The target is a putative transposase from Cyclobacteriaceae.

Target sequence: MTDIFEPEGIYHIYNRAVGDEKLFKSDDNYFYFLEKFNNYLGNKVATLAYSLIPNHYHFLVKVNSGISDEQLVKAFSDFQNSYSKSYNKVFSRNGSLFQRKFKRKKIKSEEYLTRIIIYIHQNPVKHQLTKSPFEWRFSSFQAYLSDRSSKVSRELALEWFGGMEGFRIAHQENVEKYLPEDLLME

Starting binder sequence: MSEFEELREELQDFAVLYMNGFEYTKEEVEEVERIMDELEEMIENDDVFEEPDDFLLFVIAVLREKINQ

Backbone model:
Amino acid sequence: MTDIFEPEGIYHIYNRAVGDEKLFKSDDNYFYFLEKFNNYLGNKVATLAYSLIPNHYHFLVKVNSGISDEQLVKAFSDFQNSYSKSYNKVFSRNGSLFQRKFKRKKIKSEEYLTRIIIYIHQNPVKHQLTKSPFEWRFSSFQAYLSDRSSKVSRELALEWFGGMEGFRIAHQENVEKYLPEDLLME
Amino acid sequence: MSEFEELREELQDFAVLYMNGFEYTKEEVEEVERIMDELEEMIENDDVFEEPDDFLLFVIAVLREKINQ
């Protein structure tokens, strides 16, 4: 997956741990990962959705104005390297933690945008980590359910769903079969 | 589950609010401070089942800085 990042483009981003490793062994690891993501990427993208599970992650992001492909690829690489270094230190581990290249695919259709958001939020259910997206702490699902101000850029996406109620109803549906396989990225 | 682990789980609920960019209410600030004070006291007094790792200490440091802003 080698789509070029373009300003204002929307991308589904995925990576996973090498082999049988996990990216997250405790709840604190998820926090550290997201804080590092915000430190490296927070001024380069707007986050539309995310989901973190023990062996992989998904982000849906919109690239900010003026951010080049080179800048964003470097920021993502630096983010992953920073997390890996701390992870390896704490868990007395050596070597790569992430697969060599993260996957990224540009989303060109508004129809797919809502489906990708649902897919991302349903990913923990798909992997049998929880019975409901509401119960998974480490995704953007809860940010969408709140009217509190949030770093998750949810306002445009909520319009696509027809508001909060439309959002809730849409998440009851399994959407994986309505998406091109290359957009699922697992 | 130990009291230490229960407090860590409670802290995670607030950490997630922070990570999603929510501002804490006054009541949430007070509760987060209480939880962190208890965790740090338990760590200082060696009242923990497991040694705290750099990740937990990082969570506490970030949240203390946030609520002091």

All structures here are predictions, and every binding outcome is computed from them rather than measured.

## Variant 1: p.Phe55His

The swap p.Phe55His, in binder helix 4, is predicted to impair binding. Phe55 sits among target Asp28, Asn29, Tyr32, Ser86, Tyr87, Val90 and Phe91. Histidine forms hydrogen bonds with Asn29 and Ser86 but loses Tyr87 and Phe91, suggesting that polar bonds do not repay the loss of aromatic packing in this pocket.

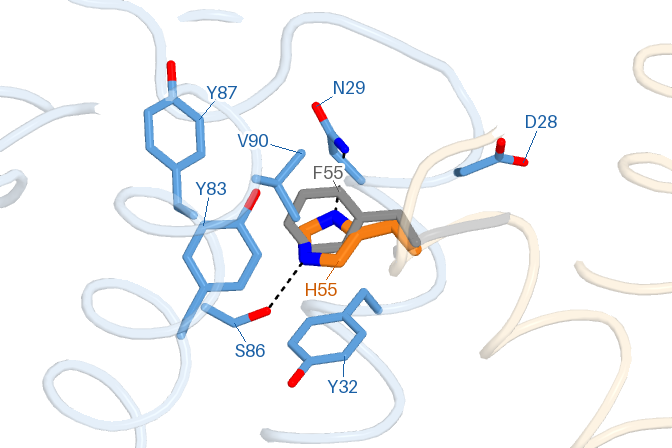
The swap p.Phe55His, with the old side chain in gray, the new in orange, and target residues including Asn29, Tyr32 and Ser86 in blue. Here and below, any dashes link polar atoms that lie close in one sampled model; the text follows the consensus of the predictions, so the two can differ.

## Variant 2: p.Phe55Trp

With p.Phe55Trp, the variant comes out behind the parent sequence in the prediction. The binder cannot be placed reliably, so its new contacts are unknown. The larger indole may not fit the pocket that phenylalanine fills.

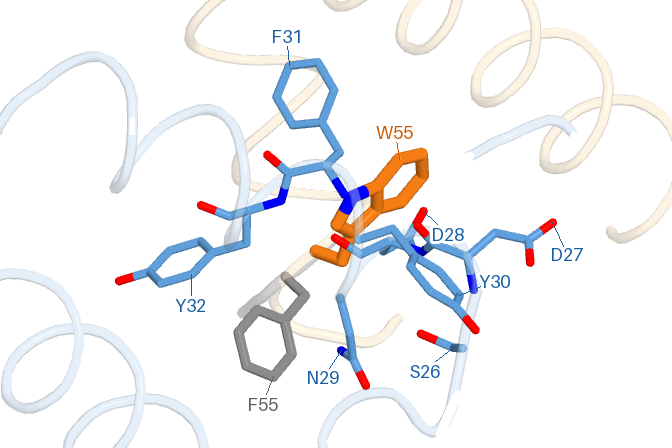
The p.Phe55Trp variant laid onto the parent pose, near target Asp28, Asn29 and Tyr32.

## Variant 3: p.Arg8Glu, p.Gln12His, p.Asp13Gln

Together, p.Arg8Glu, p.Gln12His and p.Asp13Gln in helix 1 are predicted to impair binding. The salt bridge from binder Arg8 to target Asp28 gives way to neighboring negative charges, and Gln13 only grazes target Arg137, formerly the ionic partner of Asp13. Binder His12 keeps the hydrogen bond to Asp28 but loses Arg137. Poorer charge pairing is a plausible cause, although no swap is isolated.

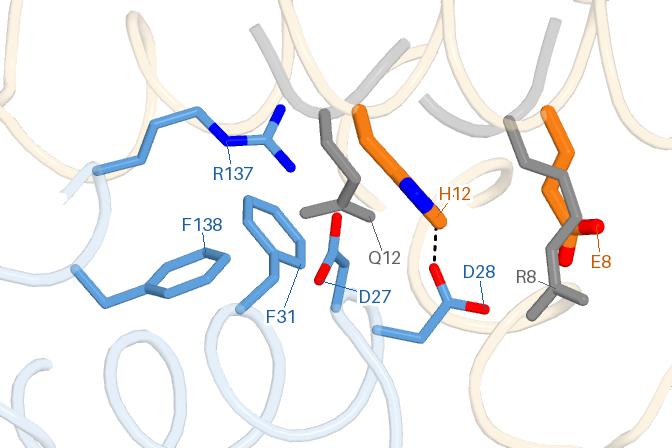
The swaps p.Gln12His and p.Arg8Glu beside target Asp27, Asp28 and Arg137.

## Variant 4: p.Asn20Asp

The prediction puts p.Asn20Asp, in helix 1, behind the parent sequence. The contacts do not explain this: both residues hydrogen-bond to target Tyr50, rest against Ala143 and make backbone hydrogen bonds with Ser150 and Lys151. A charged group may be costlier to withdraw from water here.

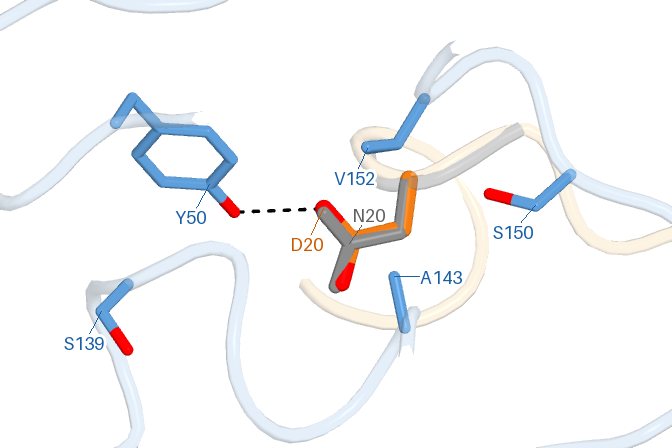
The swap p.Asn20Asp with target Tyr50, Ala143 and Ser150.

## Variant 5: p.Met19Phe

Introducing p.Met19Phe into helix 1 impairs predicted binding. The ring retains target Phe31 and Leu34 and trades Glu35 for Tyr50. Elsewhere, binder Tyr18 leaves target Phe31, binder Asp53 leaves target Val90, and binder Asp54 loses its salt bridge to target Lys89. A rigid ring may disturb a fit that flexible methionine allows.

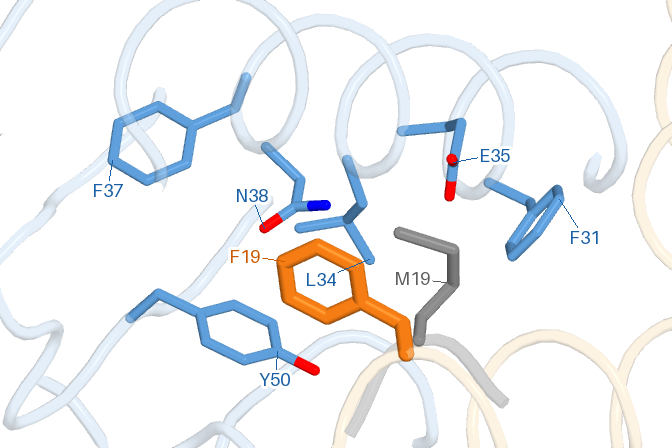
The swap p.Met19Phe with target Phe31, Leu34 and Tyr50.

## Variant 6: p.Phe55Asn

The p.Phe55Asn variant comes out behind in the prediction. Of the target pocket around Phe55, the small, polar asparagine reaches only Asp28. The binder shifts: its Tyr18 and Met19 find new partners, while its Arg8 and Gln12 lose their bonds to target Asp28. Phe55 therefore seems to help anchor the whole pose.

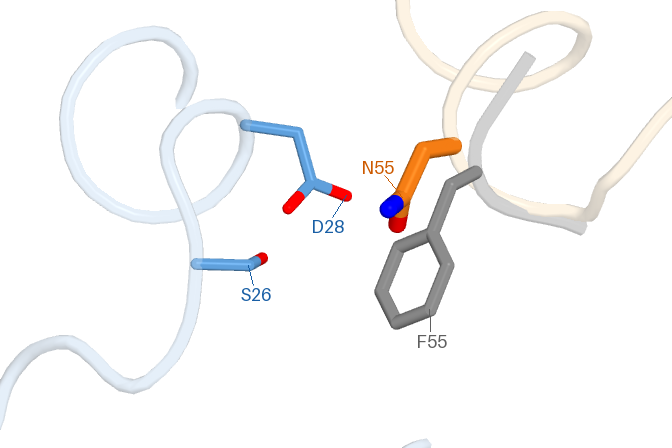
The swap p.Phe55Asn near target Ser26 and Asp28, with the old binder laid onto the new pose.

## Variant 7: p.Gln12Tyr

The helix 1 swap p.Gln12Tyr is predicted to impair binding severely. Gln12 lies against target Asp27 and Arg137 and hydrogen-bonds to Asp28, whereas the variant has no dependable bound arrangement. A bulky, rigid ring may be hard to accommodate between these residues.

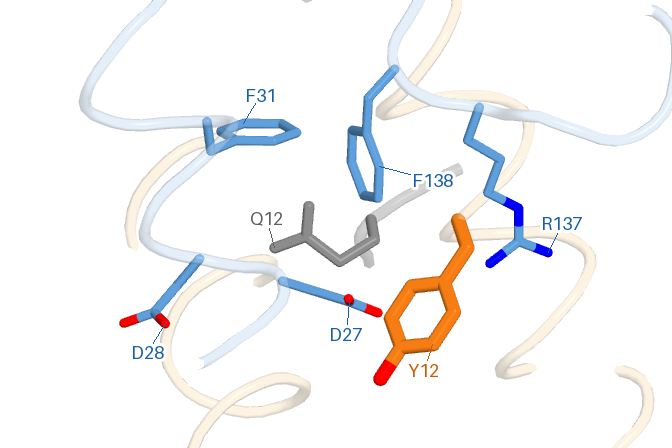
The swap p.Gln12Tyr with target Asp27, Asp28 and Arg137.

## Variant 8: p.Ala15Phe

With p.Ala15Phe in helix 1, the design falls far behind in the prediction. The alanine methyl group directly meets target Phe31, probably leaving little room for a ring. Crowding remains an inference, since the variant's placement is uncertain.

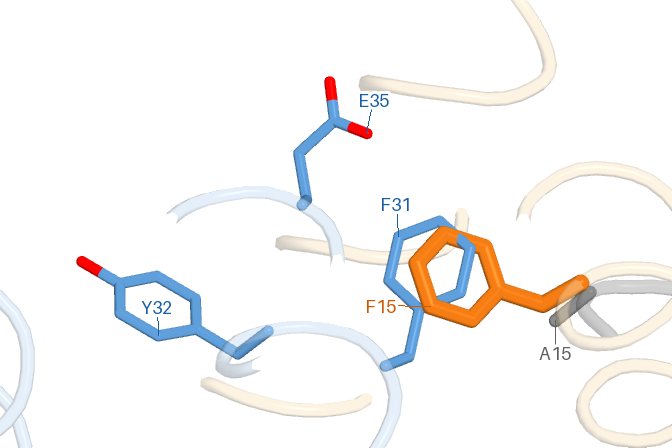
The p.Ala15Phe variant laid onto the parent pose, beside target Phe31, Tyr32 and Glu35.

## Variant 9: p.Tyr18Asn, p.Asn20Gly, p.Phe55Tyr

Combining p.Tyr18Asn, p.Asn20Gly and p.Phe55Tyr greatly impairs predicted binding. The swaps respectively remove a ring that meets target Phe31 and Glu35, delete the amide beside target Tyr50, and add a hydroxyl to the ring in the aromatic pocket. No trustworthy pose emerges, and their effects cannot be separated.

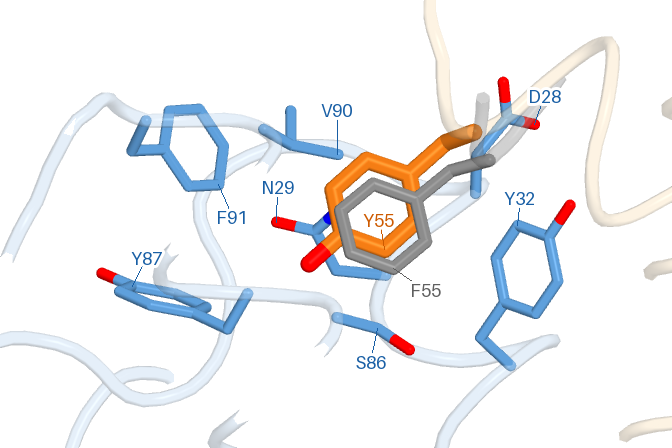
The swap p.Phe55Tyr among target Tyr32, Tyr87, Val90 and Phe91.

## Variant 10: p.Gly21Asn, p.Phe55Leu, p.Val59Tyr

The variant carrying p.Gly21Asn, p.Phe55Leu and p.Val59Tyr comes out far behind in the prediction. In the parent sequence, loop residue Gly21 skims target Ser149 to Lys151, Phe55 fills its pocket, and Val59 in helix 4 meets target Asp28 and Phe31. Loop strain, an underfilled pocket or crowding could each contribute, but the modelled complex is too uncertain to distinguish them.

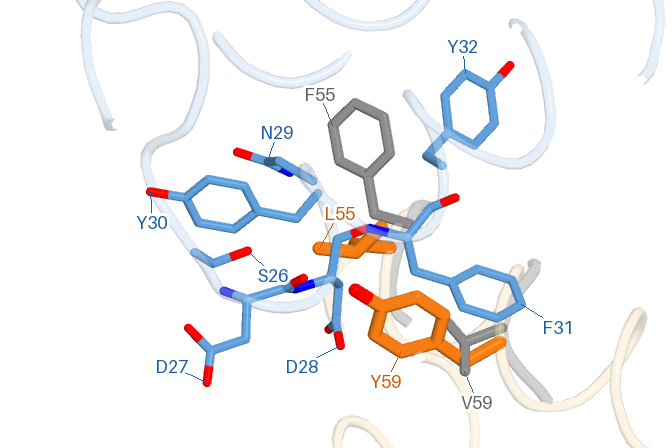
The swaps p.Phe55Leu and p.Val59Tyr laid onto the parent pose, near target Asp28, Phe31 and Tyr32.

## Variant 11: p.Tyr18His

The swap p.Tyr18His, in helix 1, is predicted to improve binding and enters the parent sequence. Like tyrosine, histidine rests against target Phe31 and hydrogen-bonds to Glu35, though it no longer packs against that glutamate. No new contact explains the gain; the smaller ring may simply serve both roles with an easier fit.

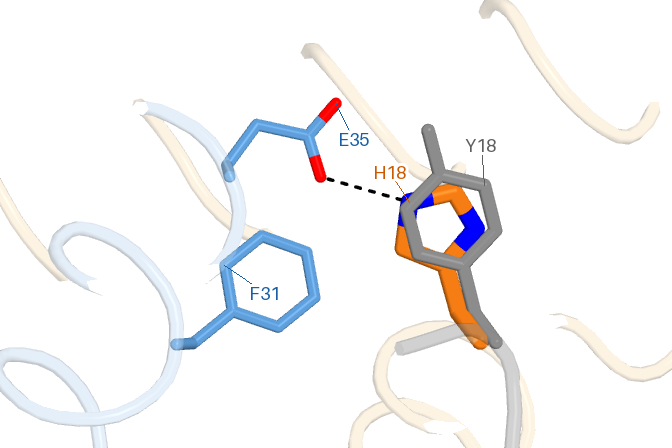
The swap p.Tyr18His with target Phe31 and Glu35.

## Variant 12: p.Glu23Pro

With p.Glu23Pro, in the loop after helix 1, the variant comes out far ahead in the prediction and becomes the parent sequence. Proline keeps the backbone hydrogen bond to target Arg148 and takes over contact with Ser149 from binder Phe22. Binder Met19 gains target Tyr30, while binder Glu9 loses both an unfavorable approach to target Asp27 and a salt bridge to Arg137. Proline restricts backbone rotation and may hold the loop in a suitable shape.

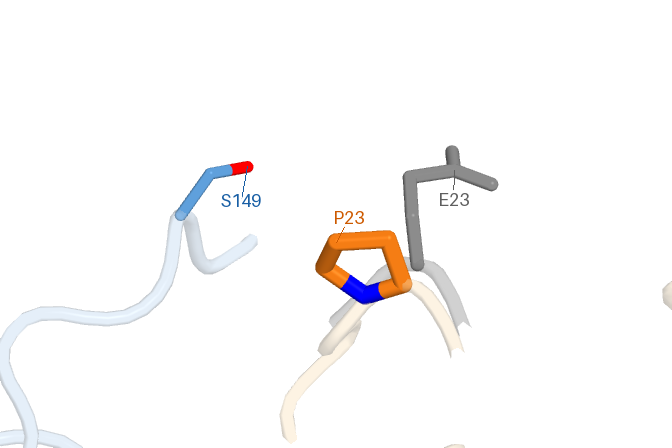
The swap p.Glu23Pro beside target Ser149.

## Variant 13: p.Asn20Phe, p.Val59Tyr, p.Val62Phe

The swaps p.Asn20Phe, p.Val59Tyr and p.Val62Phe are together predicted to impair binding sharply. Binder Asn20 hydrogen-bonds to target Tyr50, which a phenyl ring cannot do in the same way, and both helix 4 valines already touch target Phe31. The added rings may overfill the interface, though no reliable pose is available to show it.

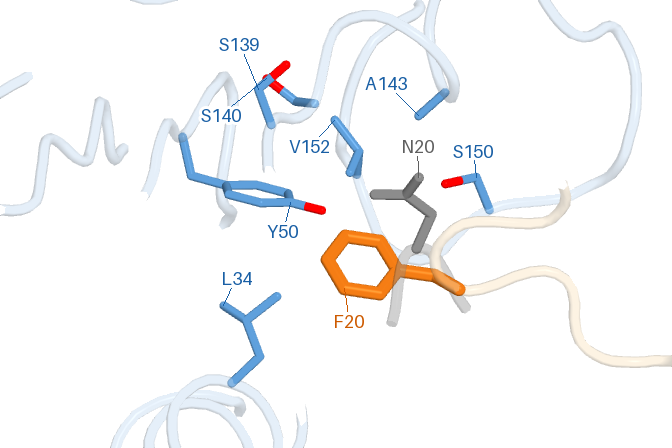
The swap p.Asn20Phe laid onto the parent pose, near target Tyr50, Ala143 and Ser150.

## Variant 14: p.Gln12Met, p.Pro52Val, p.Val62Thr

Together, p.Gln12Met, p.Pro52Val and p.Val62Thr improve predicted binding, and all are carried forward. Gln12 touches only target Asp27 in the parent sequence, whereas Met12 also reaches Asp28, Arg137 and Phe138. Binder loop position 52 has no stable target contact before or after, and Thr62 keeps target Phe31 but loses Glu35. Binder Glu9 again approaches target Asp27 and regains its salt bridge to Arg137, adding a backbone hydrogen bond. Methionine's broader packing is a plausible contributor, but it is not tested alone.

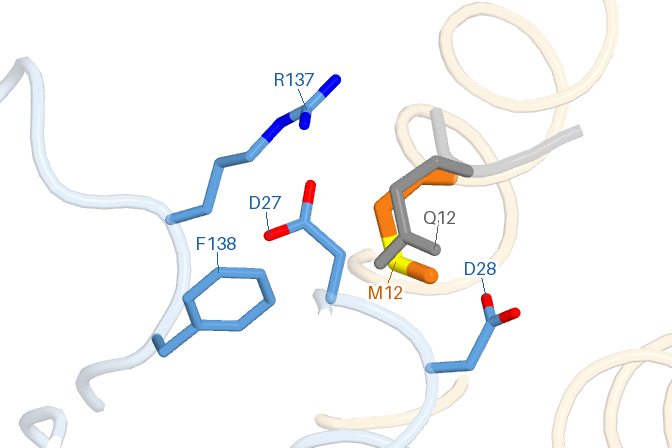
The swap p.Gln12Met with target Asp27, Asp28, Arg137 and Phe138.

## Variant 15: p.Asp13His, p.Gly21Leu, p.Phe58Leu

The prediction places the combination of p.Asp13His, p.Gly21Leu and p.Phe58Leu far behind the parent sequence. His13 replaces a salt bridge to target Arg137 with a hydrogen bond, and binder Glu9 loses its bonds to that arginine. Leu21 only brushes the target loop around Arg148, while Leu58 in helix 4 keeps target Tyr32 but loses Phe31 and Glu35. Gains elsewhere, including a salt bridge from binder Lys66 to target Glu35, apparently do not compensate.

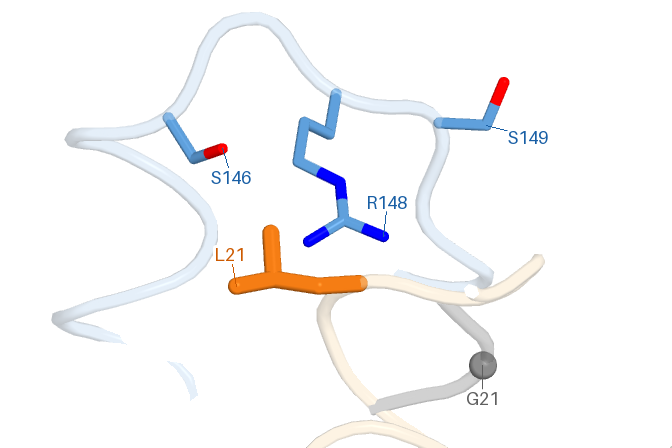
The swap p.Gly21Leu near target Ser146, Arg148 and Ser149, with the old binder laid onto the new pose.

## Variant 16: p.Arg8Val, p.Ala15Val, p.Gly21Leu

With p.Arg8Val, p.Ala15Val and p.Gly21Leu, predicted binding is strongly impaired. Val8 gives up the salt bridge to target Asp28, and binder Glu9 loses its bonds to target Arg137. Val15 still meets target Phe31, and Leu21 now rests against target Ser146 and Arg148. Added packing seems not to offset lost charge pairs or the loss of glycine's backbone freedom, though the individual effects are unresolved.

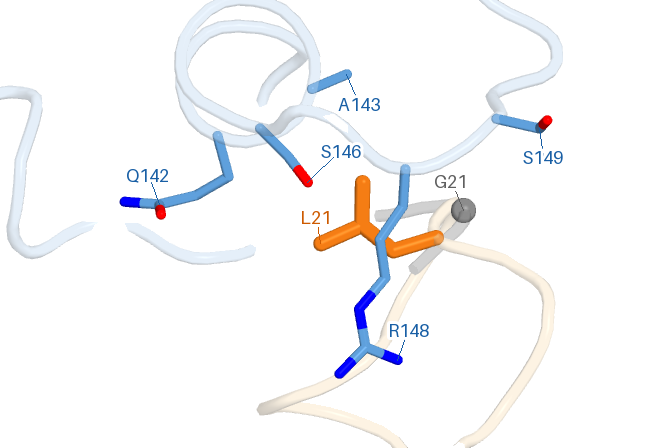
The swap p.Gly21Leu near target Gln142, Ser146 and Arg148, with the old binder laid onto the new pose.

## The resulting design

The best design is variant 14, which carries p.Gln12Met, p.Tyr18His, p.Glu23Pro, p.Pro52Val and p.Val62Thr. It comes out far ahead of the starting binder in the prediction, with a confidently modelled interface.

Final binder sequence: MSEFEELREELMDFAVLHMNGFPYTKEEVEEVERIMDELEEMIENDDVFEEVDDFLLFVIATLREKINQ

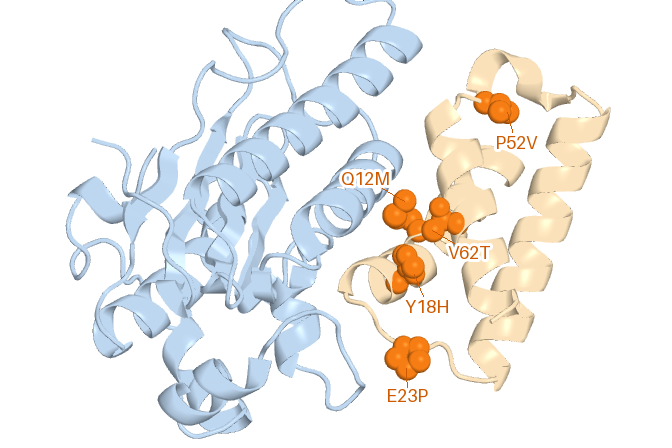
The whole final complex, with the target in pale blue, the binder in pale orange and side chains that differ from the start as orange spheres.

## What the predictions favor

The predictions favor phenylalanine at binder position 55, in the pocket lined by target Tyr32, Tyr87, Val90 and Phe91; histidine, tryptophan and asparagine each fall behind. Around target Phe31, they favor a small Ala15, a compact, hydrogen-bonding His18 and a flexible Met19. Binder Phe58, Val59, Thr62 and Leu63 complete this patch, although none is tested alone.

Toward target Tyr50 and the loop around Arg148, the preferred binder residues are a neutral Asn20 and a rigid Pro23, the single swap with the largest predicted gain. Methionine appears to suit binder position 12, between target Asp27 and Phe138. Evidence from combined swaps also supports keeping binder Gly21, a positive Arg8 opposite target Asp28, and a negative Asp13 opposite target Arg137.

The changes to avoid, on these predictions, are new aromatic bulk at binder positions 12, 15 and 19, a negative charge at position 20, and combinations that break those salt bridges or place large rings at positions 59 and 62.